The starting design is a nanobody that sits against its target, a STAS/SEC14 domain-containing protein from Cytophagales, using all three binding loops (CDRs) and some framework residues.

Target: MLYYDKKWCKISYHADIPCIQLDWSGFVTGEKFREACNAALSLLKEKKASKMIANNSQAKLVSLEDQKWMNEEWFPQAYAAGYRTSAVVESENIFNEVAVKNIVNKMENGKFTVQYFHNLERAKEWLKEFKVELV

Starting nanobody: QVQLVESGGGLVQAGGSLRLSCAASGSISNFVLAGWYRQAPGKQRELVAAILNSGTIHYADSVKGRFTLSRDNAKNTVYLQMNSLKPEDTAVYYCNVRNFFPYWGQGTQVTVSS

In silico complex, binder last:
Amino acid sequence: MLYYDKKWCKISYHADIPCIQLDWSGFVTGEKFREACNAALSLLKEKKASKMIANNSQAKLVSLEDQKWMNEEWFPQAYAAGYRTSAVVESENIFNEVAVKNIVNKMENGKFTVQYFHNLERAKEWLKEFKVELV
Amino acid sequence: QVQLVESGGGLVQAGGSLRLSCAASGSISNFVLAGWYRQAPGKQRELVAAILNSGTIHYADSVKGRFTLSRDNAKNTVYLQMNSLKPEDTAVYYCNVRNFFPYWGQGTQVTVSS
Repeated sequence: MLYYDKKWCKISYHADIPCIQLDWSGFVTGEKFREACNAALSLLKEKKASKMIANNSQAKLVSLEDQKWMNEEWFPQAYAAGYRTSAVVESENIFNEVAVKNIVNKMENGKFTVQYFHNLERAKEWLKEFKVELV
Repeated sequence: QVQLVESGGGLVQAGGSLRLSCAASGSISNFVLAGWYRQAPGKQRELVAAILNSGTIHYADSVKGRFTLSRDNAKNTVYLQMNSLKPEDTAVYYCNVRNFFPYWGQGTQVTVSS
């Protein structure tokens, strides 16, 4: 079931993990990018979810302006809503090496955990086994 | 938030050298990946060299032995030493760091004349 269904982004929910999944497609920036991110934030709140998959395998670039907005506006709200952990899926072969190392990365002074994967199956497996520590 | 300041690009003759620098406003060691991509006209952006959070450094096959990636954690800076430059290395070079989100520099032009 899709919570958000646009050409640039599809958002779904996995109750068995649990997590929210964003599937990005193509080049997206500005209003469209922020609309999708805010739909994800609404779903995080509704499901009380702490985990996300950012599937960037079909994505293009995000603008510097959008990156600034994410850091200053979106991430603080998502953290307040209970978001803690992402699995990020990228298509580049270098991320096979990252996934094999299975190194847990901490971001924003330890507020968030992120790990990169080359494929979605590995991302889901990692999230199922990952234990979120409450701060 | 992360800001990236790139420098060191320019025009150089084949066989010459350039050193690219990318200074980050945050700790570079906190990123999963820090490195350099390039994009030549009409081509897709490609990875040139990257250092992973494990310390492992990856190079594209086309630059192995000629390019050297290094980082200075005290200065939050990643360097790309480019030796034995060829005309086919002509491209815009982008610094990239990744955590939740890929952060890109604005790009610096490298032009290698024959």

Numbering is sequential along each chain, not by an antibody scheme. All structures and binding effects here are computed, and none has been tested experimentally.

In CDR3, Arg98 forms salt bridges with target Glu90 and Glu92, Asn99 makes a backbone hydrogen bond to target Tyr116, and Phe100 lies against a nonpolar patch. Binder Leu33, Leu47, Leu52 and His58 gather around target Ile94. Each mutant is compared with the baseline, the best design so far. Mutated residues are always the binder's, and the residues they contact are the target's.

## Mutant 1

What follows from Leu33 to Phe, Arg98 to Lys, Phe100 to Ser and Phe101 to Met? Leu33 touches Ile94; Arg98 pairs with both glutamates; Phe100 covers Phe75, Met107, Phe112 and Val114; Phe101 meets Gln67.

Result: Predicted binding is improved, and this becomes the baseline. The pose shifts: Phe33 meets Ala99, Lys98 retains the Glu90 bridge, and Ser100 keeps only Phe75. Met101 reaches Met70 and Phe75 and bonds through its backbone to Tyr116, so its flexible, nonpolar side chain may help offset the losses.

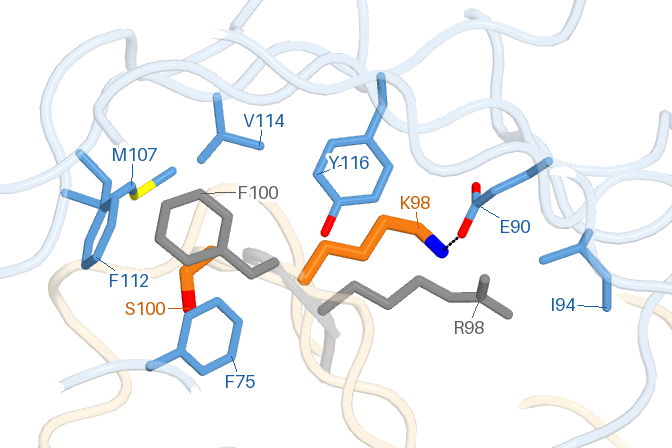
Phe100 to Ser and Arg98 to Lys near target Phe75 and Glu90, with old side chains gray, new ones orange and target residues blue. Only one of the repeated predictions is pictured each time, with dashes for its possible hydrogen bonds; the discussion ignores those that don't recur across predictions.

## Mutant 2

How do Val32 to Asn, Ser54 to His, Asn99 to Val and Tyr103 to Arg fare? Val32 touches Ile103, Val104 and Met107; Ser54 has no steady partner; Asn99 contacts Met107 and Tyr116; Tyr103 hydrogen-bonds to Asn71.

Result: Predicted binding is sharply reduced, with no reliable pose. Polar Asn32 may suit its nonpolar neighbours poorly.

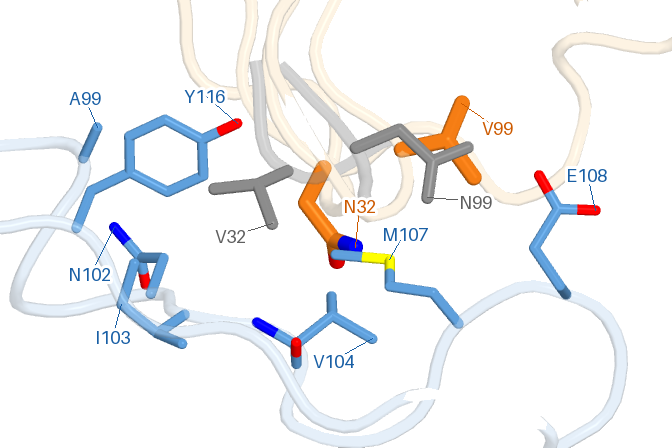
Val32 to Asn and Asn99 to Val, overlaid on the baseline pose near target Ile103 and Met107.

## Mutant 3

What about Leu52 to Ile, Ser54 to Ala, His58 to Arg and Ser100 to Thr? Leu52 rests on Ala99 and Ser100 on Phe75, while His58 grazes Asn96 and Ser54 is free.

Result: The mutant comes out far behind in the prediction. Its placement is uncertain, and the old contacts do not explain why.

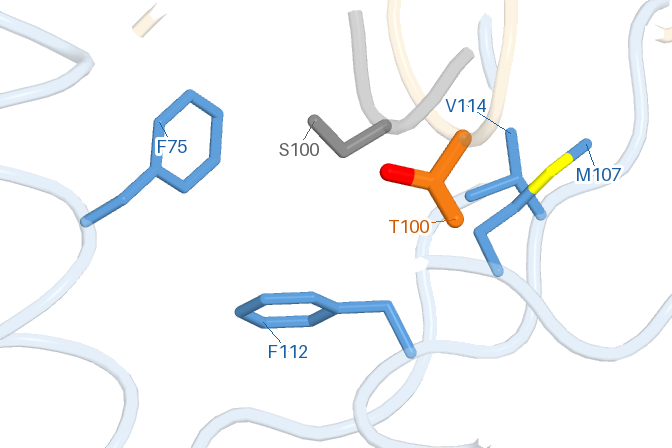
Ser100 to Thr, overlaid on the baseline pose near target Phe75.

## Mutant 4

What happens with Phe33 to Val and Ser100 to Gly? The old residues touch Ala99 and Phe75, respectively.

Result: The pair is predicted to be very damaging, and no convincing complex emerges. Smaller side chains may give up packing, and glycine may loosen CDR3.

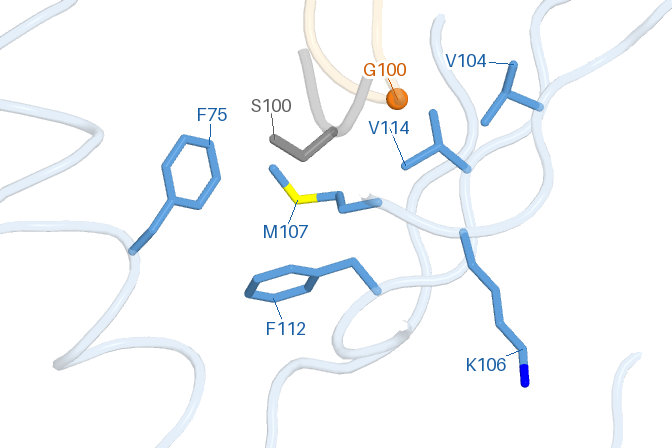
Ser100 to Gly near target Phe75 and Met107.

## Mutant 5

What do Phe33 to Met and Leu52 to Phe do? Both old residues lean on Ala99.

Result: They are predicted to improve binding and enter the baseline. Met33 has no steady contact, but Phe52 touches Phe95 as well as Ala99, suggesting that its ring fits this nonpolar surface. Binder Asn53 also gains a hydrogen bond to Asn105.

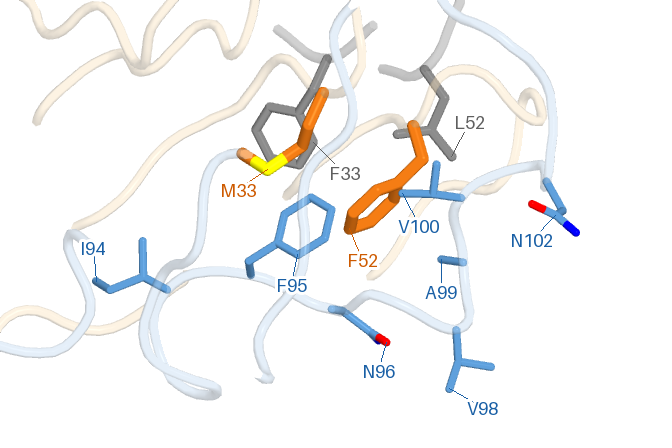
Leu52 to Phe and Phe33 to Met near target Phe95 and Ala99.

## Mutant 6

How does CDR1 take Asn30 to Arg and Val32 to Ile? Asn30 bonds to the Lys106 backbone, and Val32 now sits against Phe95, Asn105 and Tyr116.

Result: Predicted binding is greatly reduced, and the pose is unresolved. Larger side chains may crowd this spot.

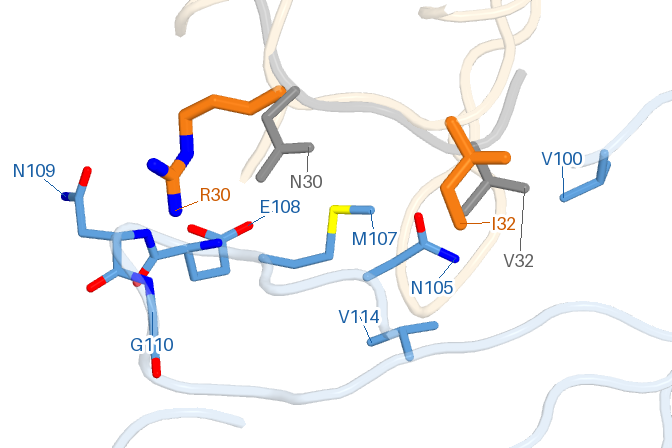
Val32 to Ile and Asn30 to Arg, overlaid on the baseline pose near target Asn105 and Met107.

## Mutant 7

What if Phe52 to Leu, Lys98 to Arg, Ser100 to Phe and Met101 to Phe restore four starting residues? Phe52 covers Phe95 and Ala99; Lys98 bridges to Glu90; Ser100 now bonds to Glu108; Met101 contacts Met70, Phe75 and Tyr116.

Result: This is predicted to impair binding severely. In a shifted pose, Arg98 reaches both glutamates and Phe100 packs widely, but Leu52 loses Phe95 and Phe101 lacks the backbone bond to Tyr116. Those losses may outweigh the added contacts.

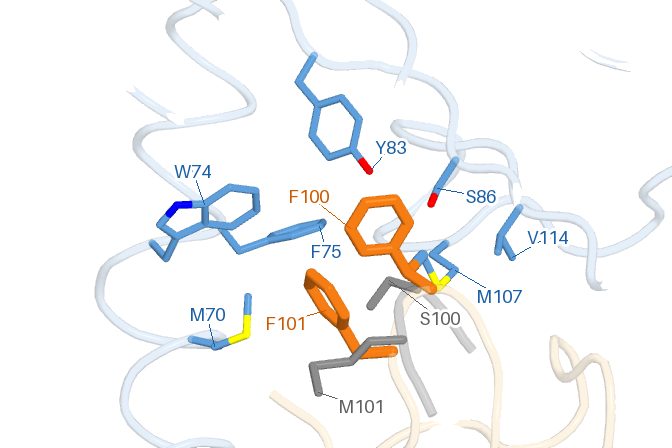
Ser100 to Phe and Met101 to Phe near target Met70, Phe75 and Met107.

## Mutant 8

Where do Asn53 to Ser and Asn99 to Val lead? Asn53 bonds to Asn105 and the Lys101 backbone; Asn99 touches Met107 and bonds through its backbone to Tyr116.

Result: The mutant falls far behind in the prediction, without a dependable pose. Serine may be too short for those bonds, and valine may alter the CDR3 backbone.

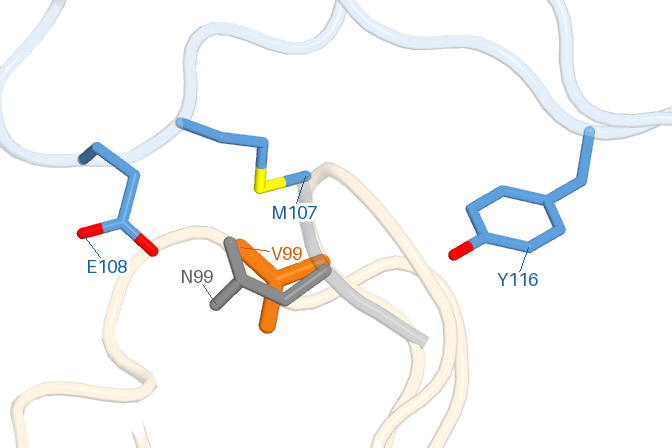
Asn99 to Val, overlaid on the baseline pose near target Met107 and Tyr116.

## Mutant 9

What comes of Val32 to Ile, Asn53 to Leu, Ser54 to Thr and Pro102 to Leu? Val32 and Pro102 touch Tyr116, Asn53 bonds to Lys101 and Asn105, and Ser54 bonds to the Ala99 backbone.

Result: Predicted binding is much reduced, and the binder finds no clear position. Leu53 cannot make side-chain hydrogen bonds, and losing proline may relax CDR3.

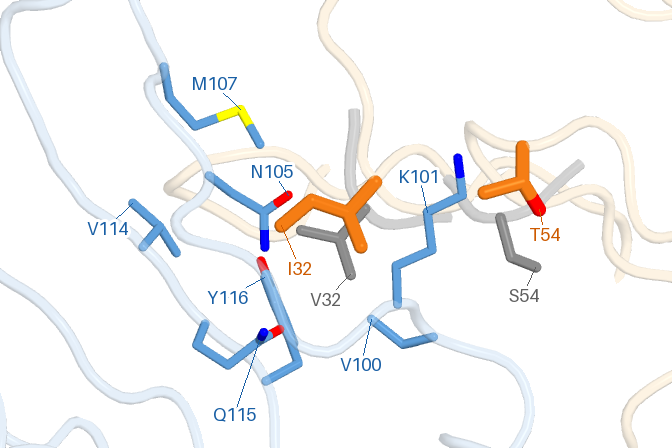
Val32 to Ile and Ser54 to Thr, overlaid on the baseline pose near target Lys101 and Asn105.

## Mutant 10

How do Phe31 to Val, Phe52 to Tyr, Lys98 to Asn and Tyr103 to Phe combine? The old residues brush Met107, cover Phe95 and Ala99, pair with Glu90 and bond to Asn71, respectively.

Result: They are predicted to be highly damaging, leaving the docking uncertain. Neutral Asn98 cannot form the salt bridge, a plausible cost.

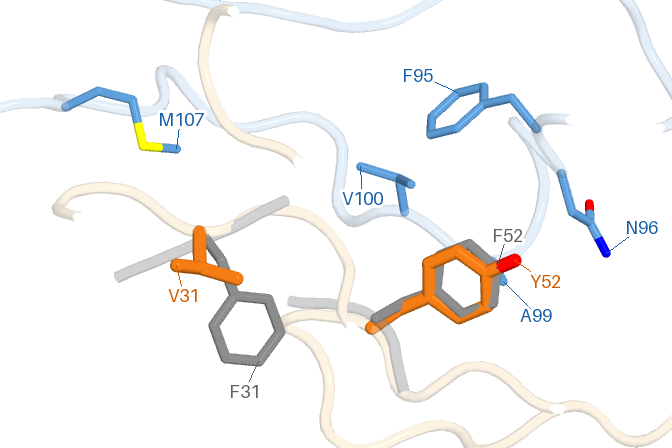
Phe52 to Tyr and Phe31 to Val, overlaid on the baseline pose near target Phe95 and Met107.

## Mutant 11

And Phe52 to Trp, Lys98 to Asn, Ser100 to Tyr and Tyr103 to Leu? These positions contact Phe95, Glu90, Glu108 and Asn71, in that order.

Result: Again the mutant comes out far behind in the prediction, with no trustworthy pose. The charge at 98 is gone, and two bulkier side chains may crowd the interface.

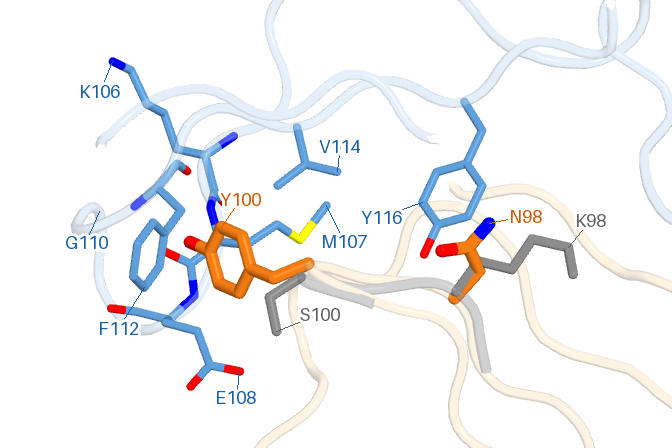
Ser100 to Tyr and Lys98 to Asn, overlaid on the baseline pose near target Glu108 and Tyr116.

## Mutant 12

What is the effect of Asn30 to Asp and Lys98 to Thr? Asn30 bonds to the Lys106 backbone, while Lys98 bridges to Glu90 and lies along Phe95 and Tyr116.

Result: Predicted binding is strongly reduced, and no pose stands out. Both mutations make the binder more negative, which probably suits the target's glutamates poorly.

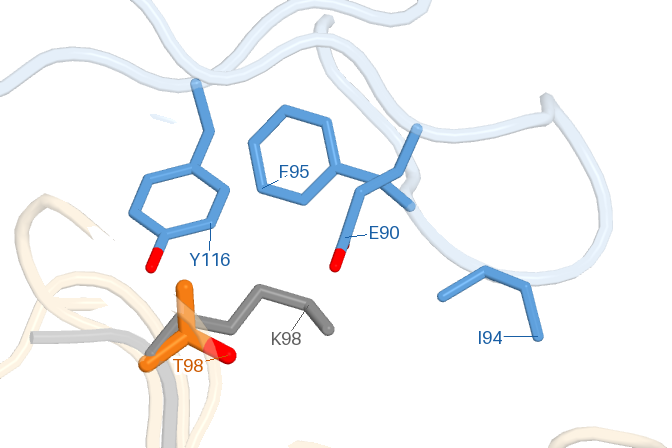
Lys98 to Thr, overlaid on the baseline pose near target Glu90 and Tyr116.

## Mutant 13

What do Phe31 to Tyr, Thr56 to Leu, Asn99 to Ile and Pro102 to Val bring? Phe31 and Thr56 only skim Met107 and Ala99, while Asn99 and Pro102 both contact Tyr116.

Result: The set is predicted to impair binding heavily, and its placement is unclear. CDR3 may lose the shape that fits Tyr116.

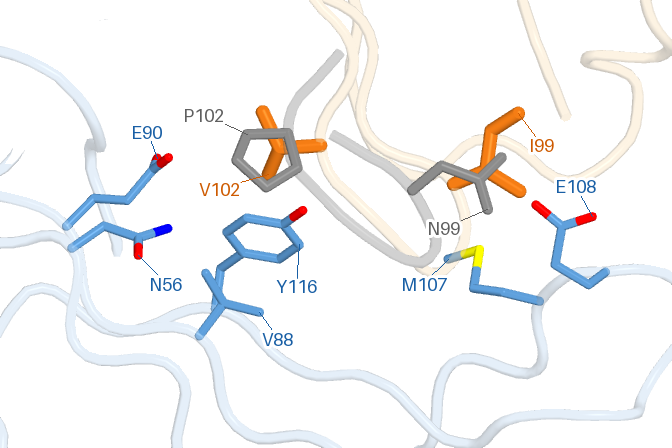
Pro102 to Val and Asn99 to Ile, overlaid on the baseline pose near target Met107 and Tyr116.

## Mutant 14

How about Phe52 to Asn and Tyr103 to Phe? Phe52 lies on Phe95 and Ala99, and Tyr103 bonds to Asn71.

Result: Predicted binding is markedly reduced, with no credible pose. Small, polar asparagine probably replaces the ring's packing poorly.

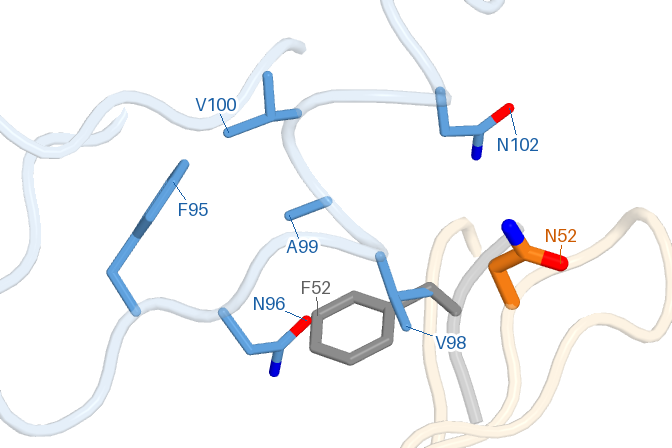
Phe52 to Asn near target Phe95 and Ala99.

## Mutant 15

What results from Phe31 to Tyr, Phe52 to Leu, Asn99 to Asp and Pro102 to Ala? Phe31 grazes Met107, Phe52 meets Phe95 and Ala99, and Asn99 and Pro102 adjoin Tyr116.

Result: The combination is predicted to be severely damaging, and the model cannot place it reliably. Negative Asp99 near target Glu108 is one possible cause.

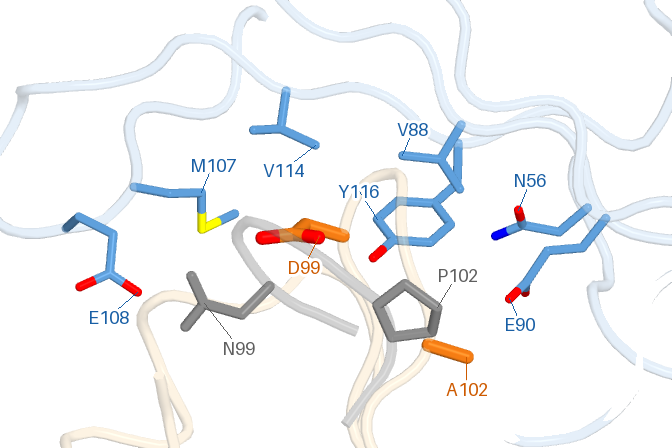
Asn99 to Asp and Pro102 to Ala, overlaid on the baseline pose near target Glu108 and Tyr116.

## Mutant 16

What changes with Asn53 to Leu and Lys98 to Ile? Asn53 bonds to Lys101 and Asn105, and Lys98 pairs with Glu90.

Result: The mutant comes out behind in the prediction. It docks differently, with Leu53 at Tyr3, Ala39 and Ser42 and Ile98 at Asn38, perhaps because polar anchors for the earlier site are gone.

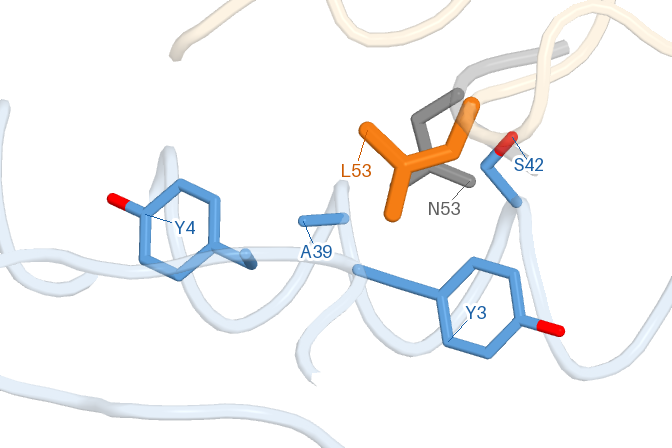
Asn53 to Leu near target Tyr3, Ala39 and Ser42, with the old binder overlaid on the new pose.

## Mutant 17

How do Phe52 to Gln and Tyr103 to Ser turn out? The two rings rest on Phe95 and Asn71, respectively.

Result: Predicted binding is reduced by a wide margin, and the pose is indeterminate. Removing both rings probably sacrifices too much packing.

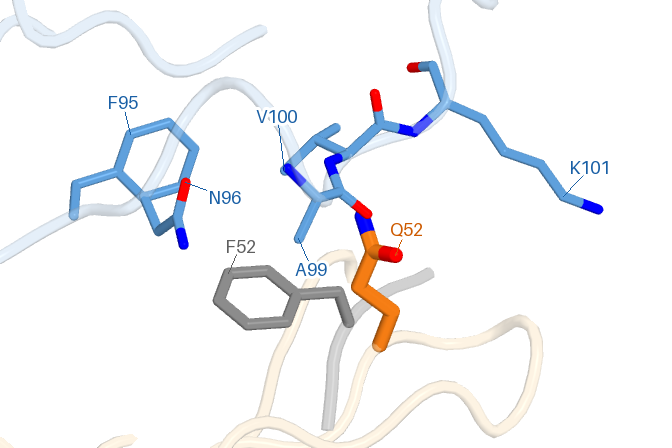
Phe52 to Gln, overlaid on the baseline pose near target Phe95 and Ala99.

## Mutant 18

What follows from Ser54 to Ala, Lys98 to Arg, Ser100 to Leu and Tyr103 to Phe? Ser54 contacts Ala99 and Lys101, Lys98 bridges to Glu90, Ser100 bonds to Glu108, and Tyr103 bonds to Asn71.

Result: The set is predicted to be advantageous and becomes the baseline. Arg98 bridges to both Glu90 and Glu92, Leu100 packs against Phe75, Glu108 and Phe112, and Phe103 meets Gln67 and Asn71; Ala54 has no steady partner. The added salt bridge and packing may outweigh the lost hydrogen bonds, though no mutation is isolated.

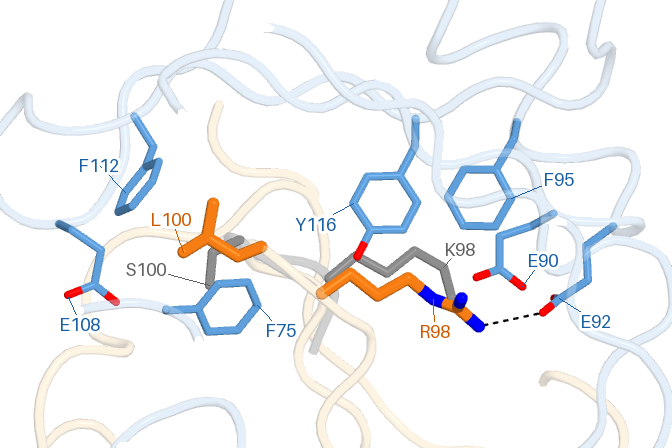
Ser100 to Leu and Lys98 to Arg near target Phe75, Glu90, Glu92 and Phe112.

## The final design

Mutant 18 is the best overall, far ahead of the start in predicted binding and with a confidently modelled interface. It differs from the start by Met33, Phe52, Ala54, Leu100, Met101 and Phe103.

Final nanobody: QVQLVESGGGLVQAGGSLRLSCAASGSISNFVMAGWYRQAPGKQRELVAAIFNAGTIHYADSVKGRFTLSRDNAKNTVYLQMNSLKPEDTAVYYCNVRNLMPFWGQGTQVTVSS

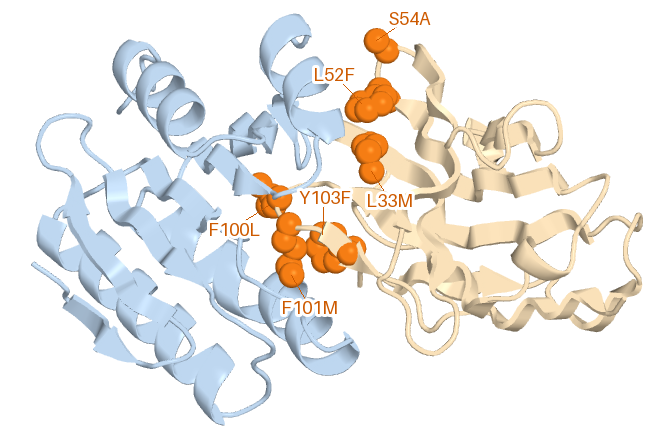
The final complex, with the target pale blue, the binder pale orange and side chains that differ from the start as orange spheres.

Since mutations always come in groups, each preference is an inference. The predictions favor an interface carried by CDR3: a positive side chain at binder position 98 facing target Glu90 and Glu92, leucine at 100 against target Phe75 and Phe112, and methionine at 101 against target Met70 and Phe75. Binder Asn99 and Met101 make backbone hydrogen bonds to target Tyr116, and a ring at 103 rests on target Asn71. Outside CDR3, they favor compact Val32 beside target Tyr116, and Met33 and Phe52 on the target's nonpolar Ile94 and Phe95.

They disfavor combinations that remove the charge at 98, replace Val32, Asn53, Asn99 or Pro102, put a polar or larger side chain in place of Phe52, or add an aromatic ring at 100.